# Editing a minibinder against a Bacillaceae dioxygenase

The target was a 2,4'-dihydroxyacetophenone dioxygenase family protein from Bacillaceae.

Target sequence: MTTKAGQVLDANYVADESIPWVPFFNTEVKFHKINMVTGEVVVTLKAKPGIQLPIHVHHGTVILYTISGQWGYLEHDWVAKANDVVYEPAASLHTFYTPADCEEDTLAFNIIQGALEFKDENGNTFLILNSAGALQMYKDHCEKLGIENPVDITKF

Starting binder: MEETEEERRRRRRRRRAMTEEQKEEQLKKALEFLEFLIGQLKKSGLDAEQAEKMLDSFMRWIETLLQ

The predicted pose of the binder on its target:
Amino acid sequence: MTTKAGQVLDANYVADESIPWVPFFNTEVKFHKINMVTGEVVVTLKAKPGIQLPIHVHHGTVILYTISGQWGYLEHDWVAKANDVVYEPAASLHTFYTPADCEEDTLAFNIIQGALEFKDENGNTFLILNSAGALQMYKDHCEKLGIENPVDITKF
Amino acid sequence: MEETEEERRRRRRRRRAMTEEQKEEQLKKALEFLEFLIGQLKKSGLDAEQAEKMLDSFMRWIETLLQ
């Protein structure tokens, strides 16, 4: 007897150490979950002090919880710190940075809806990264690391 | 055009010089990500002009890491 149609979706536990950090520009990201139905990406960003990502637009909402360190957007005056929450509406243009004088790495947990669109200095789009691209980043890096049975981060 | 106080504050935050070790580390991470982008271009249907523009934009961003 097969129970494929009767399977119950439930809590999916993923141990932190079972997921590698993946290069992302001059930072690293840890993909906890990628929902291929909705395009939602659950991810932690790790960034050294003094970094700056290219200008980008989120085409969905972002909920961002700061675990440690400090970061901001060049377009704003605030600097987020541990336990701060930033909620971003779709279509905002942001330039992520970490202060050069921060004494620790910045760890920021994100729930991201929709694609990221990166722009060059002339305002032209040079990269659109959605859930499919994020999944490919994860798979490619696991292969490069020689991980033979990587965690399936798309399962519920 | 005169720089605002906010622009001056942000510039000061960013102007602390990175050590040669920090620059090398930043570049290493960026080049690993470039490897992924090149792999995607080989798999994609983008024409050569579109691929060149994407890579040019990424390379200009990498150059800012070394300033």

All structures and binding changes here were computed, not measured.

## 1. A30I, F33Y, W61F and L65M

In the starting binder, Ala30 shared a backbone hydrogen bond with target Phe25, and Phe33 lay against target Pro23, Phe24, Phe25, Leu127 and Met137. Binder Trp61 touched target Phe25, Asn26 and Pro54 and hydrogen-bonded to the Gln52 backbone, while Leu65 met target Asn26.

Bottom line on these edits: far poorer predicted binding. No reliable pose emerged, leaving the cause unresolved.

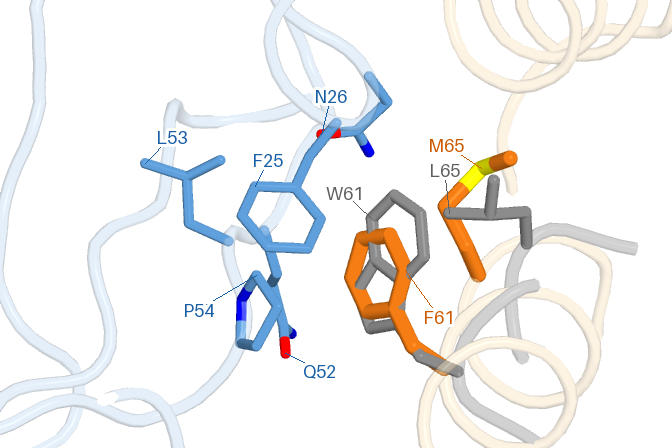
W61F and L65M near target Phe25, Asn26 and Pro54, with old side chains gray, new ones orange and target residues blue. In every panel, a dashed line is a polar contact in that particular model; only those that persist from model to model count as bonds in the text.

## 2. M1Q, E7N, F36W and K43R

Binder Met1 and Glu7 had no lasting contacts. On helix 2, Phe36 touched target Gln136, Met137 and Asp140, and Lys43 formed a salt bridge with target Asp140.

Predicted outcome: the edits stabilized the complex, and this variant became the current lead. Trp36 kept those neighbors and hydrogen-bonded to target Asp140, which phenylalanine's ring cannot do. Arg43 kept the salt bridge and reached target Gln136, while Asn7 bonded to the backbone of target Leu74. Any of these could have helped.

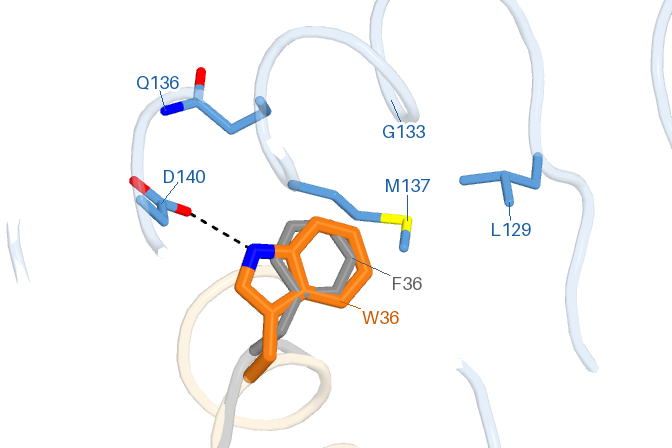
F36W beside target Gln136, Met137 and Asp140.

## 3. R10K

Arg10, on binder helix 1, hydrogen-bonded to target Tyr97 and the Asp77 backbone.

Following R10K, the modelled complex was about equally stable, and the edit was not kept. Lys10 bonded to the backbone of target Tyr73, Leu74 and His76 and touched Tyr97, suggesting that either long, positive side chain suited this site.

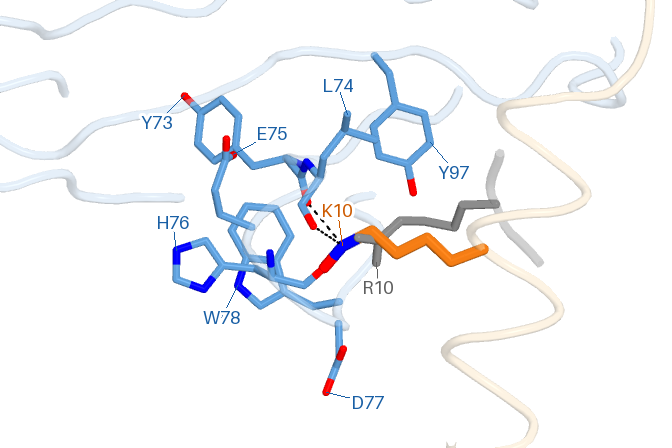
R10K among target Leu74, Asp77 and Tyr97.

## 4. K29Y, F33N, Q40I and L65V

Binder Lys29 paired with target Glu28 and, like binder Leu65, touched target Asn26. Phe33 occupied the hydrophobic patch around target Phe25, and Gln40 grazed target Gln136 and Asp140.

Following these edits, the target was expected to be bound far worse than by the current lead. The binder could not be placed with confidence. Polar asparagine facing a greasy patch was one plausible cause.

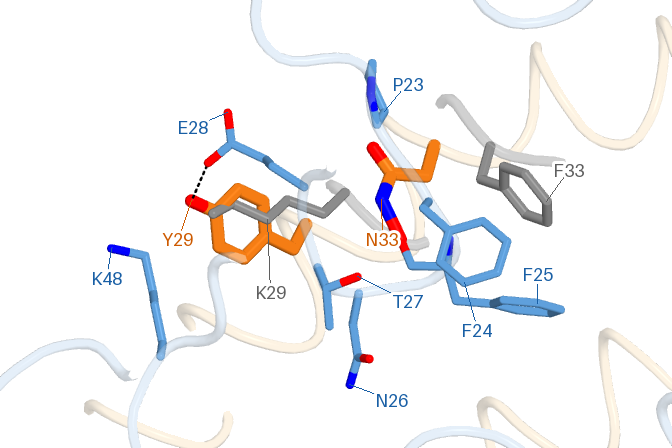
F33N and K29Y near target Phe25, Asn26 and Glu28.

## 5. F33V and F58A

Binder Phe33 and Phe58, from helices 2 and 3, both rested on target Phe25.

This variant, scored against the target, showed a large loss in predicted affinity. The pose shifted: Val33 touched target Phe25 and Asn26, Ala58 met target Phe126, and binder Trp36 reached target Pro23 and Phe24. The small side chains probably could not fill the space the rings had left.

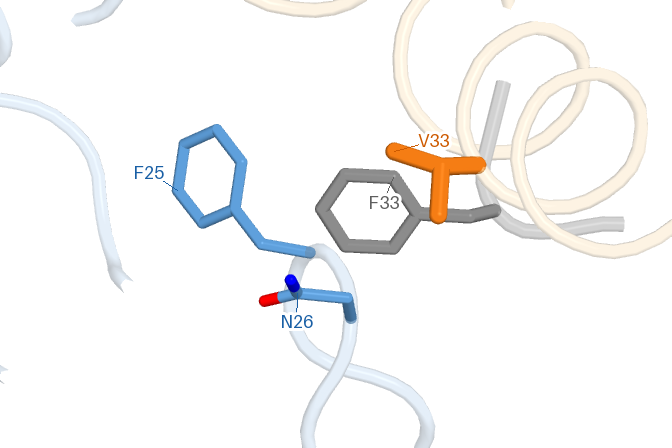
F33V near target Phe25 and Asn26, with the old binder overlaid on the new pose.

## 6. K29Y and R60N

Binder Lys29 formed a salt bridge with target Glu28, as did Arg60, on helix 3, with target Asp120 and Glu121.

Bottom line on this pair: poorer computed binding. Tyr29 still touched target Asn26, but Asn60 had no stable partner. Losing both positive charges likely outweighed a new bridge from binder Glu25 to target Lys48.

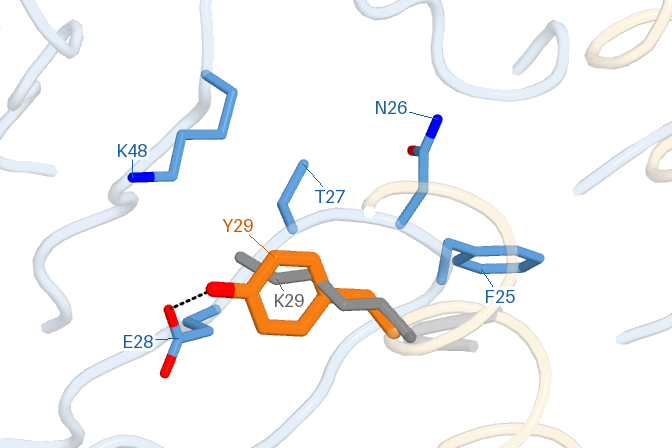
K29Y beside target Asn26, Glu28 and Lys48.

## 7. Q1M and R13K

Binder Gln1 had no lasting contact, while Arg13, on helix 1, paired with target Asp101.

Predicted outcome: the edits left the complex essentially unchanged, and were dropped. Neither new residue held the target, so that salt bridge apparently contributed little.

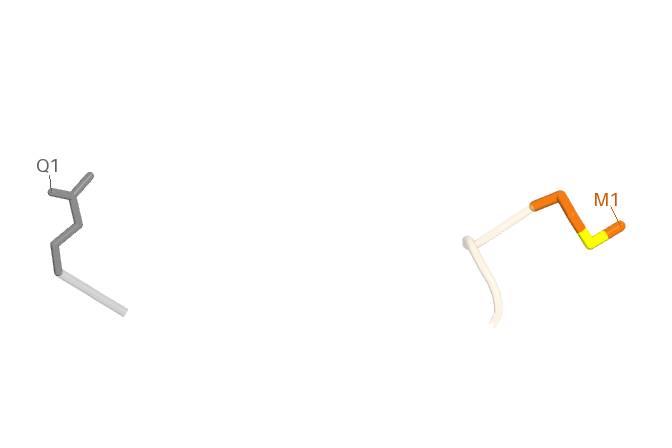
Q1M, with the old binder overlaid on the new pose and no target residue close enough to draw.

## 8. M18L

Met18, in the loop after binder helix 1, lay against target Gly50.

Following M18L, the complex was predicted to be more stable, making this the current lead. Leu18 touched the same glycine. Elsewhere, binder Glu2 met target Asn122 and Glu3 gained a backbone hydrogen bond with target Glu121, though Trp36 lost touch with target Gln136. Less flexible leucine may have settled helix 1, but its own contact did not explain the gain.

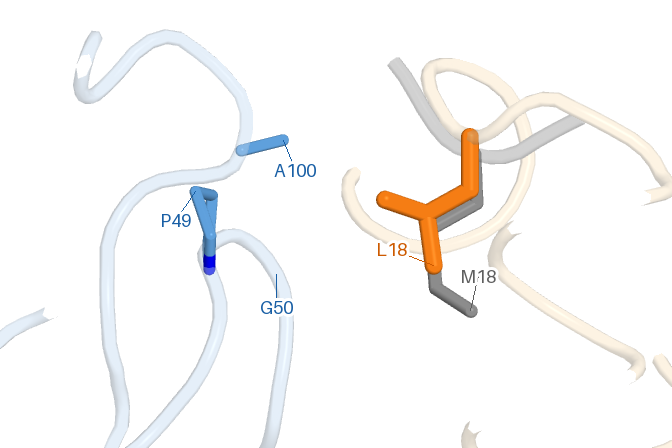
M18L near target Pro49, Gly50 and Ala100.

## 9. E32N and R60A

Binder Glu32 rested on target Pro23, and Arg60 bridged target Asp120 and Glu121.

Following these edits, the target was expected to be bound worse than by the current lead. Asn32 only brushed target Pro23 and Lys144, and Ala60 made no steady contact. The missing salt bridges were a likely cause.

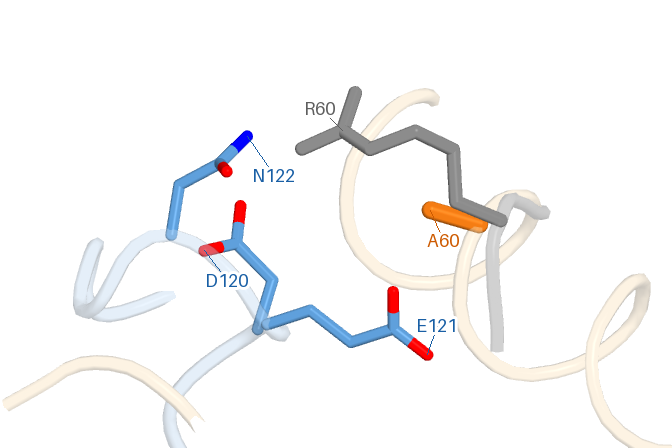
R60A opposite target Asp120 and Glu121.

## 10. Q26N

Gln26, on binder helix 2, hydrogen-bonded to target Asn26 and the Gly50 backbone, and touched target Ile51.

Variant Q26N, scored against the target, showed a loss in predicted affinity. The new side chain hardly reached those partners, and the contacts of binder Glu2 and Glu3 vanished. With the amide retained but one carbon closer to the backbone, length was the probable problem.

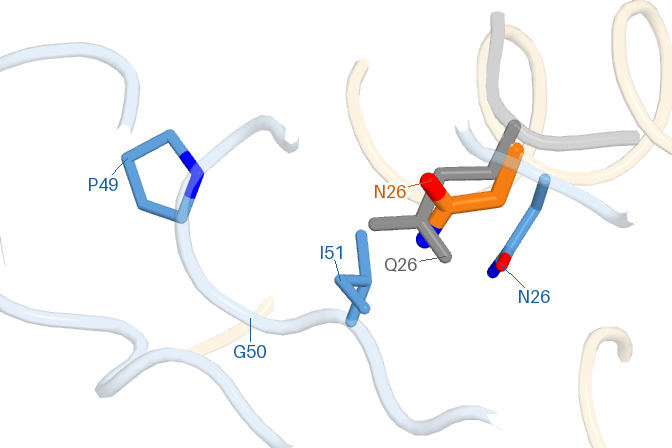
Binder Q26N near target Asn26, Gly50 and Ile51.

## 11. R43K

Binder Arg43 touched target Gln136 and paired with Asp140.

Bottom line on restoring lysine: poorer predicted binding. Lys43 only grazed target Asp140, and although binder Gln40 now bonded to that aspartate, the binder's N-terminal contacts were lost. Arginine's longer reach and broad charged group seemed to fit this target helix better.

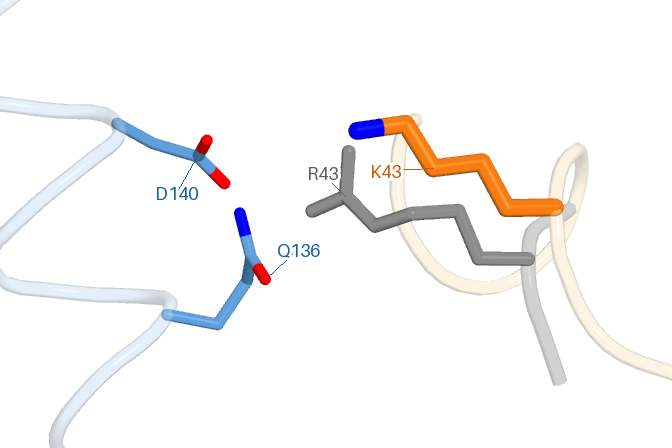
R43K beside target Gln136 and Asp140.

## 12. R60V

Here binder Arg60, the partner of target Asp120 and Glu121, was changed alone.

Outcome of R60V: it destabilized the modelled complex. Val60 scarcely reached target Glu121, and the binder's N-terminal contacts again disappeared. This isolated edit suggested that the acidic loop needed a long, positive partner.

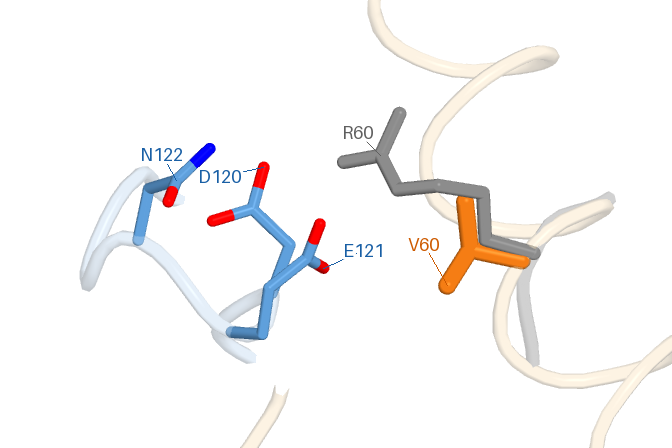
R60V opposite target Asp120, Glu121 and Asn122.

## 13. R10V, A17I, L37H and R60K

Binder Arg10 now bonded to the backbone of target Leu74. Ala17 and Leu37 skimmed target Ala100 and Leu127, respectively, and Arg60 held the target's acidic loop.

Following these edits, the computed complex was less stable. His37 gained a hydrogen bond to the backbone of target Phe126, but binder Ile17 stayed peripheral, and Val10 and Lys60 had no steady partners. Positive charge alone appeared insufficient at position 60, although the lost contacts of binder Arg10, Glu2 and Glu3 could also have mattered.

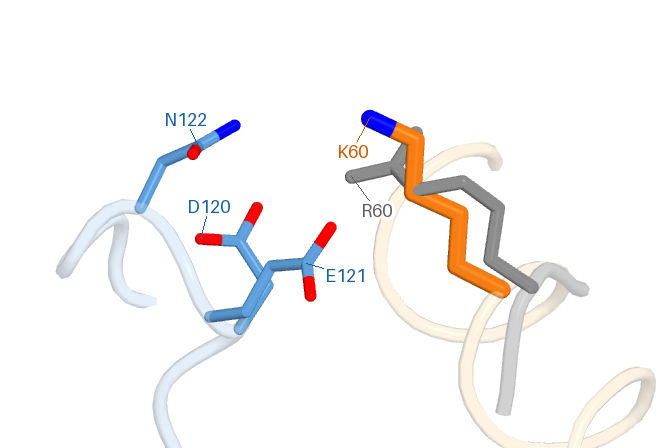
R60K near target Asp120 and Glu121.

## 14. R10P, K29R, F33I and R60K

Binder Arg10 contacted target Leu74, Lys29 met target Asn26 and Glu28, Phe33 covered the target's hydrophobic patch, and Arg60 held its acidic loop.

Following these edits, the target was predicted to be bound far worse than by the current lead. With no dependable pose, the reason stayed uncertain. Proline may have disrupted helix 1, and isoleucine may have been a poor substitute for a flat ring.

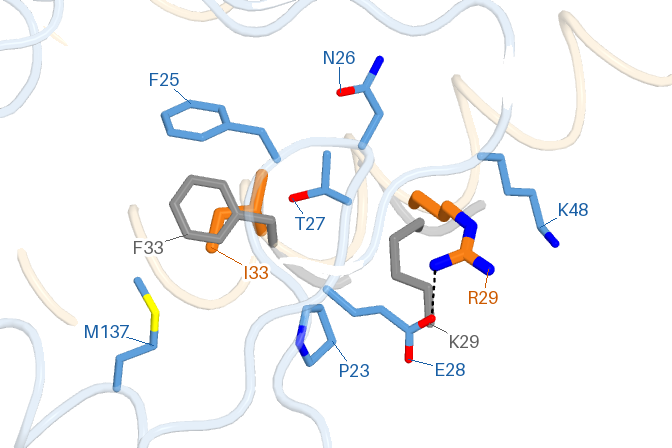
K29R and F33I near target Phe25, Glu28 and Met137.

## 15. E2G, K29R, S57A and M59L

Binder Glu2 touched target Asn122, and Lys29 paired with target Glu28. Ser57 hydrogen-bonded to target Asp120 and touched Phe126, while binder Met59 had no lasting contact.

Scored against the target, this variant lost predicted affinity. Arg29 kept the salt bridge but approached the like charge of target Lys48. Ala57 retained only target Phe126, and binder Gly2 and Leu59 held nothing steadily. Repulsion, the missing serine hydroxyl and the detached N-terminus could each have contributed.

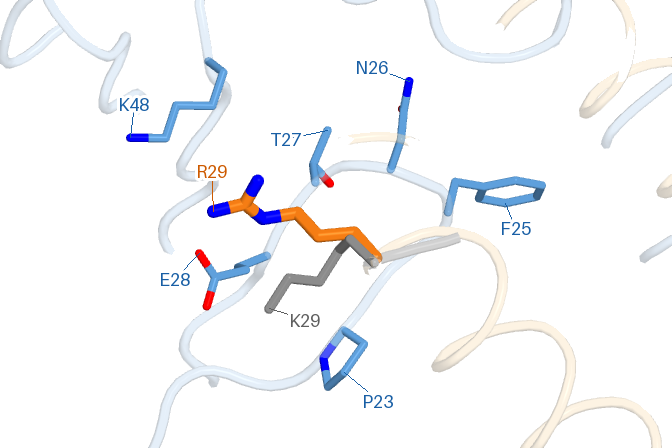
K29R among target Asn26, Glu28 and Lys48.

## 16. R14S and F33N

Arg14, on binder helix 1, touched target Gly50 and Tyr97 and hydrogen-bonded to Gln52. Binder Phe33 lay against target Phe24, Phe25, Leu127 and Met137.

Bottom line on this pair: far poorer predicted binding, without a trustworthy pose. Every variant replacing Phe33 had fared far worse, pointing to a need for its phenyl ring, though none changed it alone.

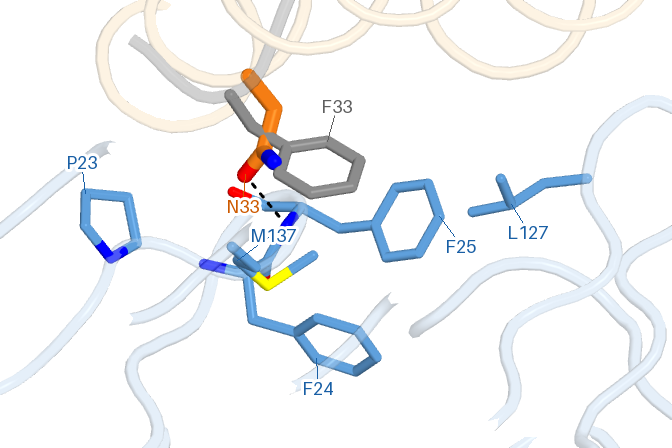
F33N near target Phe24, Phe25, Leu127 and Met137.

## 17. Q40H and M54K

Binder Gln40, on helix 2, only brushed target Gln136, and Met54, on helix 3, rested on target Phe126.

Predicted outcome: the edits stabilized the complex, and both were kept. His40 hydrogen-bonded to target Gln136. Lys54 stayed against target Phe126 and bonded to the Thr125 backbone, probably because lysine combines a greasy stem with a hydrogen-bonding tip. Either edit could have supplied the gain.

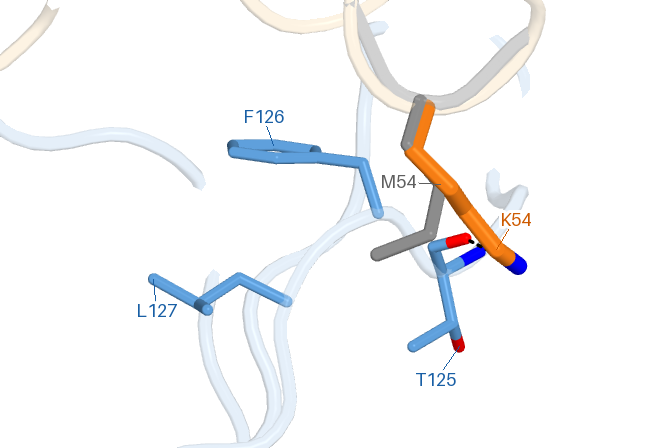
M54K beside target Thr125, Phe126 and Leu127.

## What this target wanted from a binder

Variant 17 was the best design, with a confidently modelled interface and far better predicted binding than the start. It carried M1Q, E7N, M18L, F36W, Q40H, K43R and M54K.

Final binder: QEETEENRRRRRRRRRALTEEQKEEQLKKALEFLEWLIGHLKRSGLDAEQAEKKLDSFMRWIETLLQ

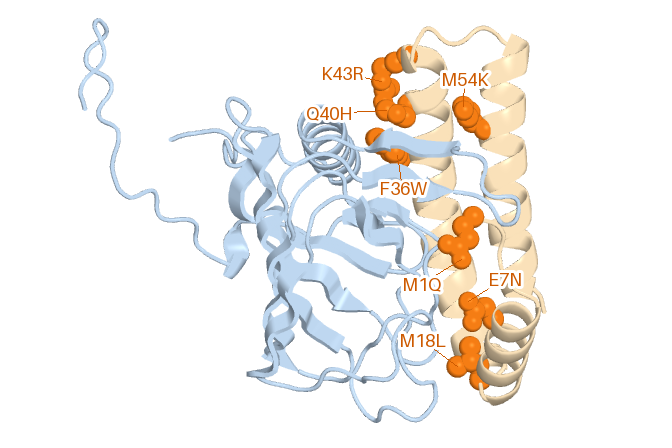
The final complex, with the target pale blue, the binder pale orange and side chains that differ from the start as orange spheres.

The predictions favored an aromatic center, with binder Phe33, Phe58 and Trp61 around target Phe25. At its edges, single edits supported long polar side chains: Gln26 for target Asn26 and Gly50, Arg43 for target Asp140, and Arg60 for target Asp120 and Glu121. Leucine was preferred to methionine at binder position 18, while position 10 accepted arginine or lysine. Binder Trp36, His40 and Lys54 each added hydrogen bonding, but were favored only as parts of combined edits.

The predictions argued against shrinking the aromatic center or making it polar, shortening the polar side chains that reached the target, and assuming that lysine could always replace arginine. More tentatively, they favored keeping binder Lys29, which paired with target Glu28 without crowding target Lys48.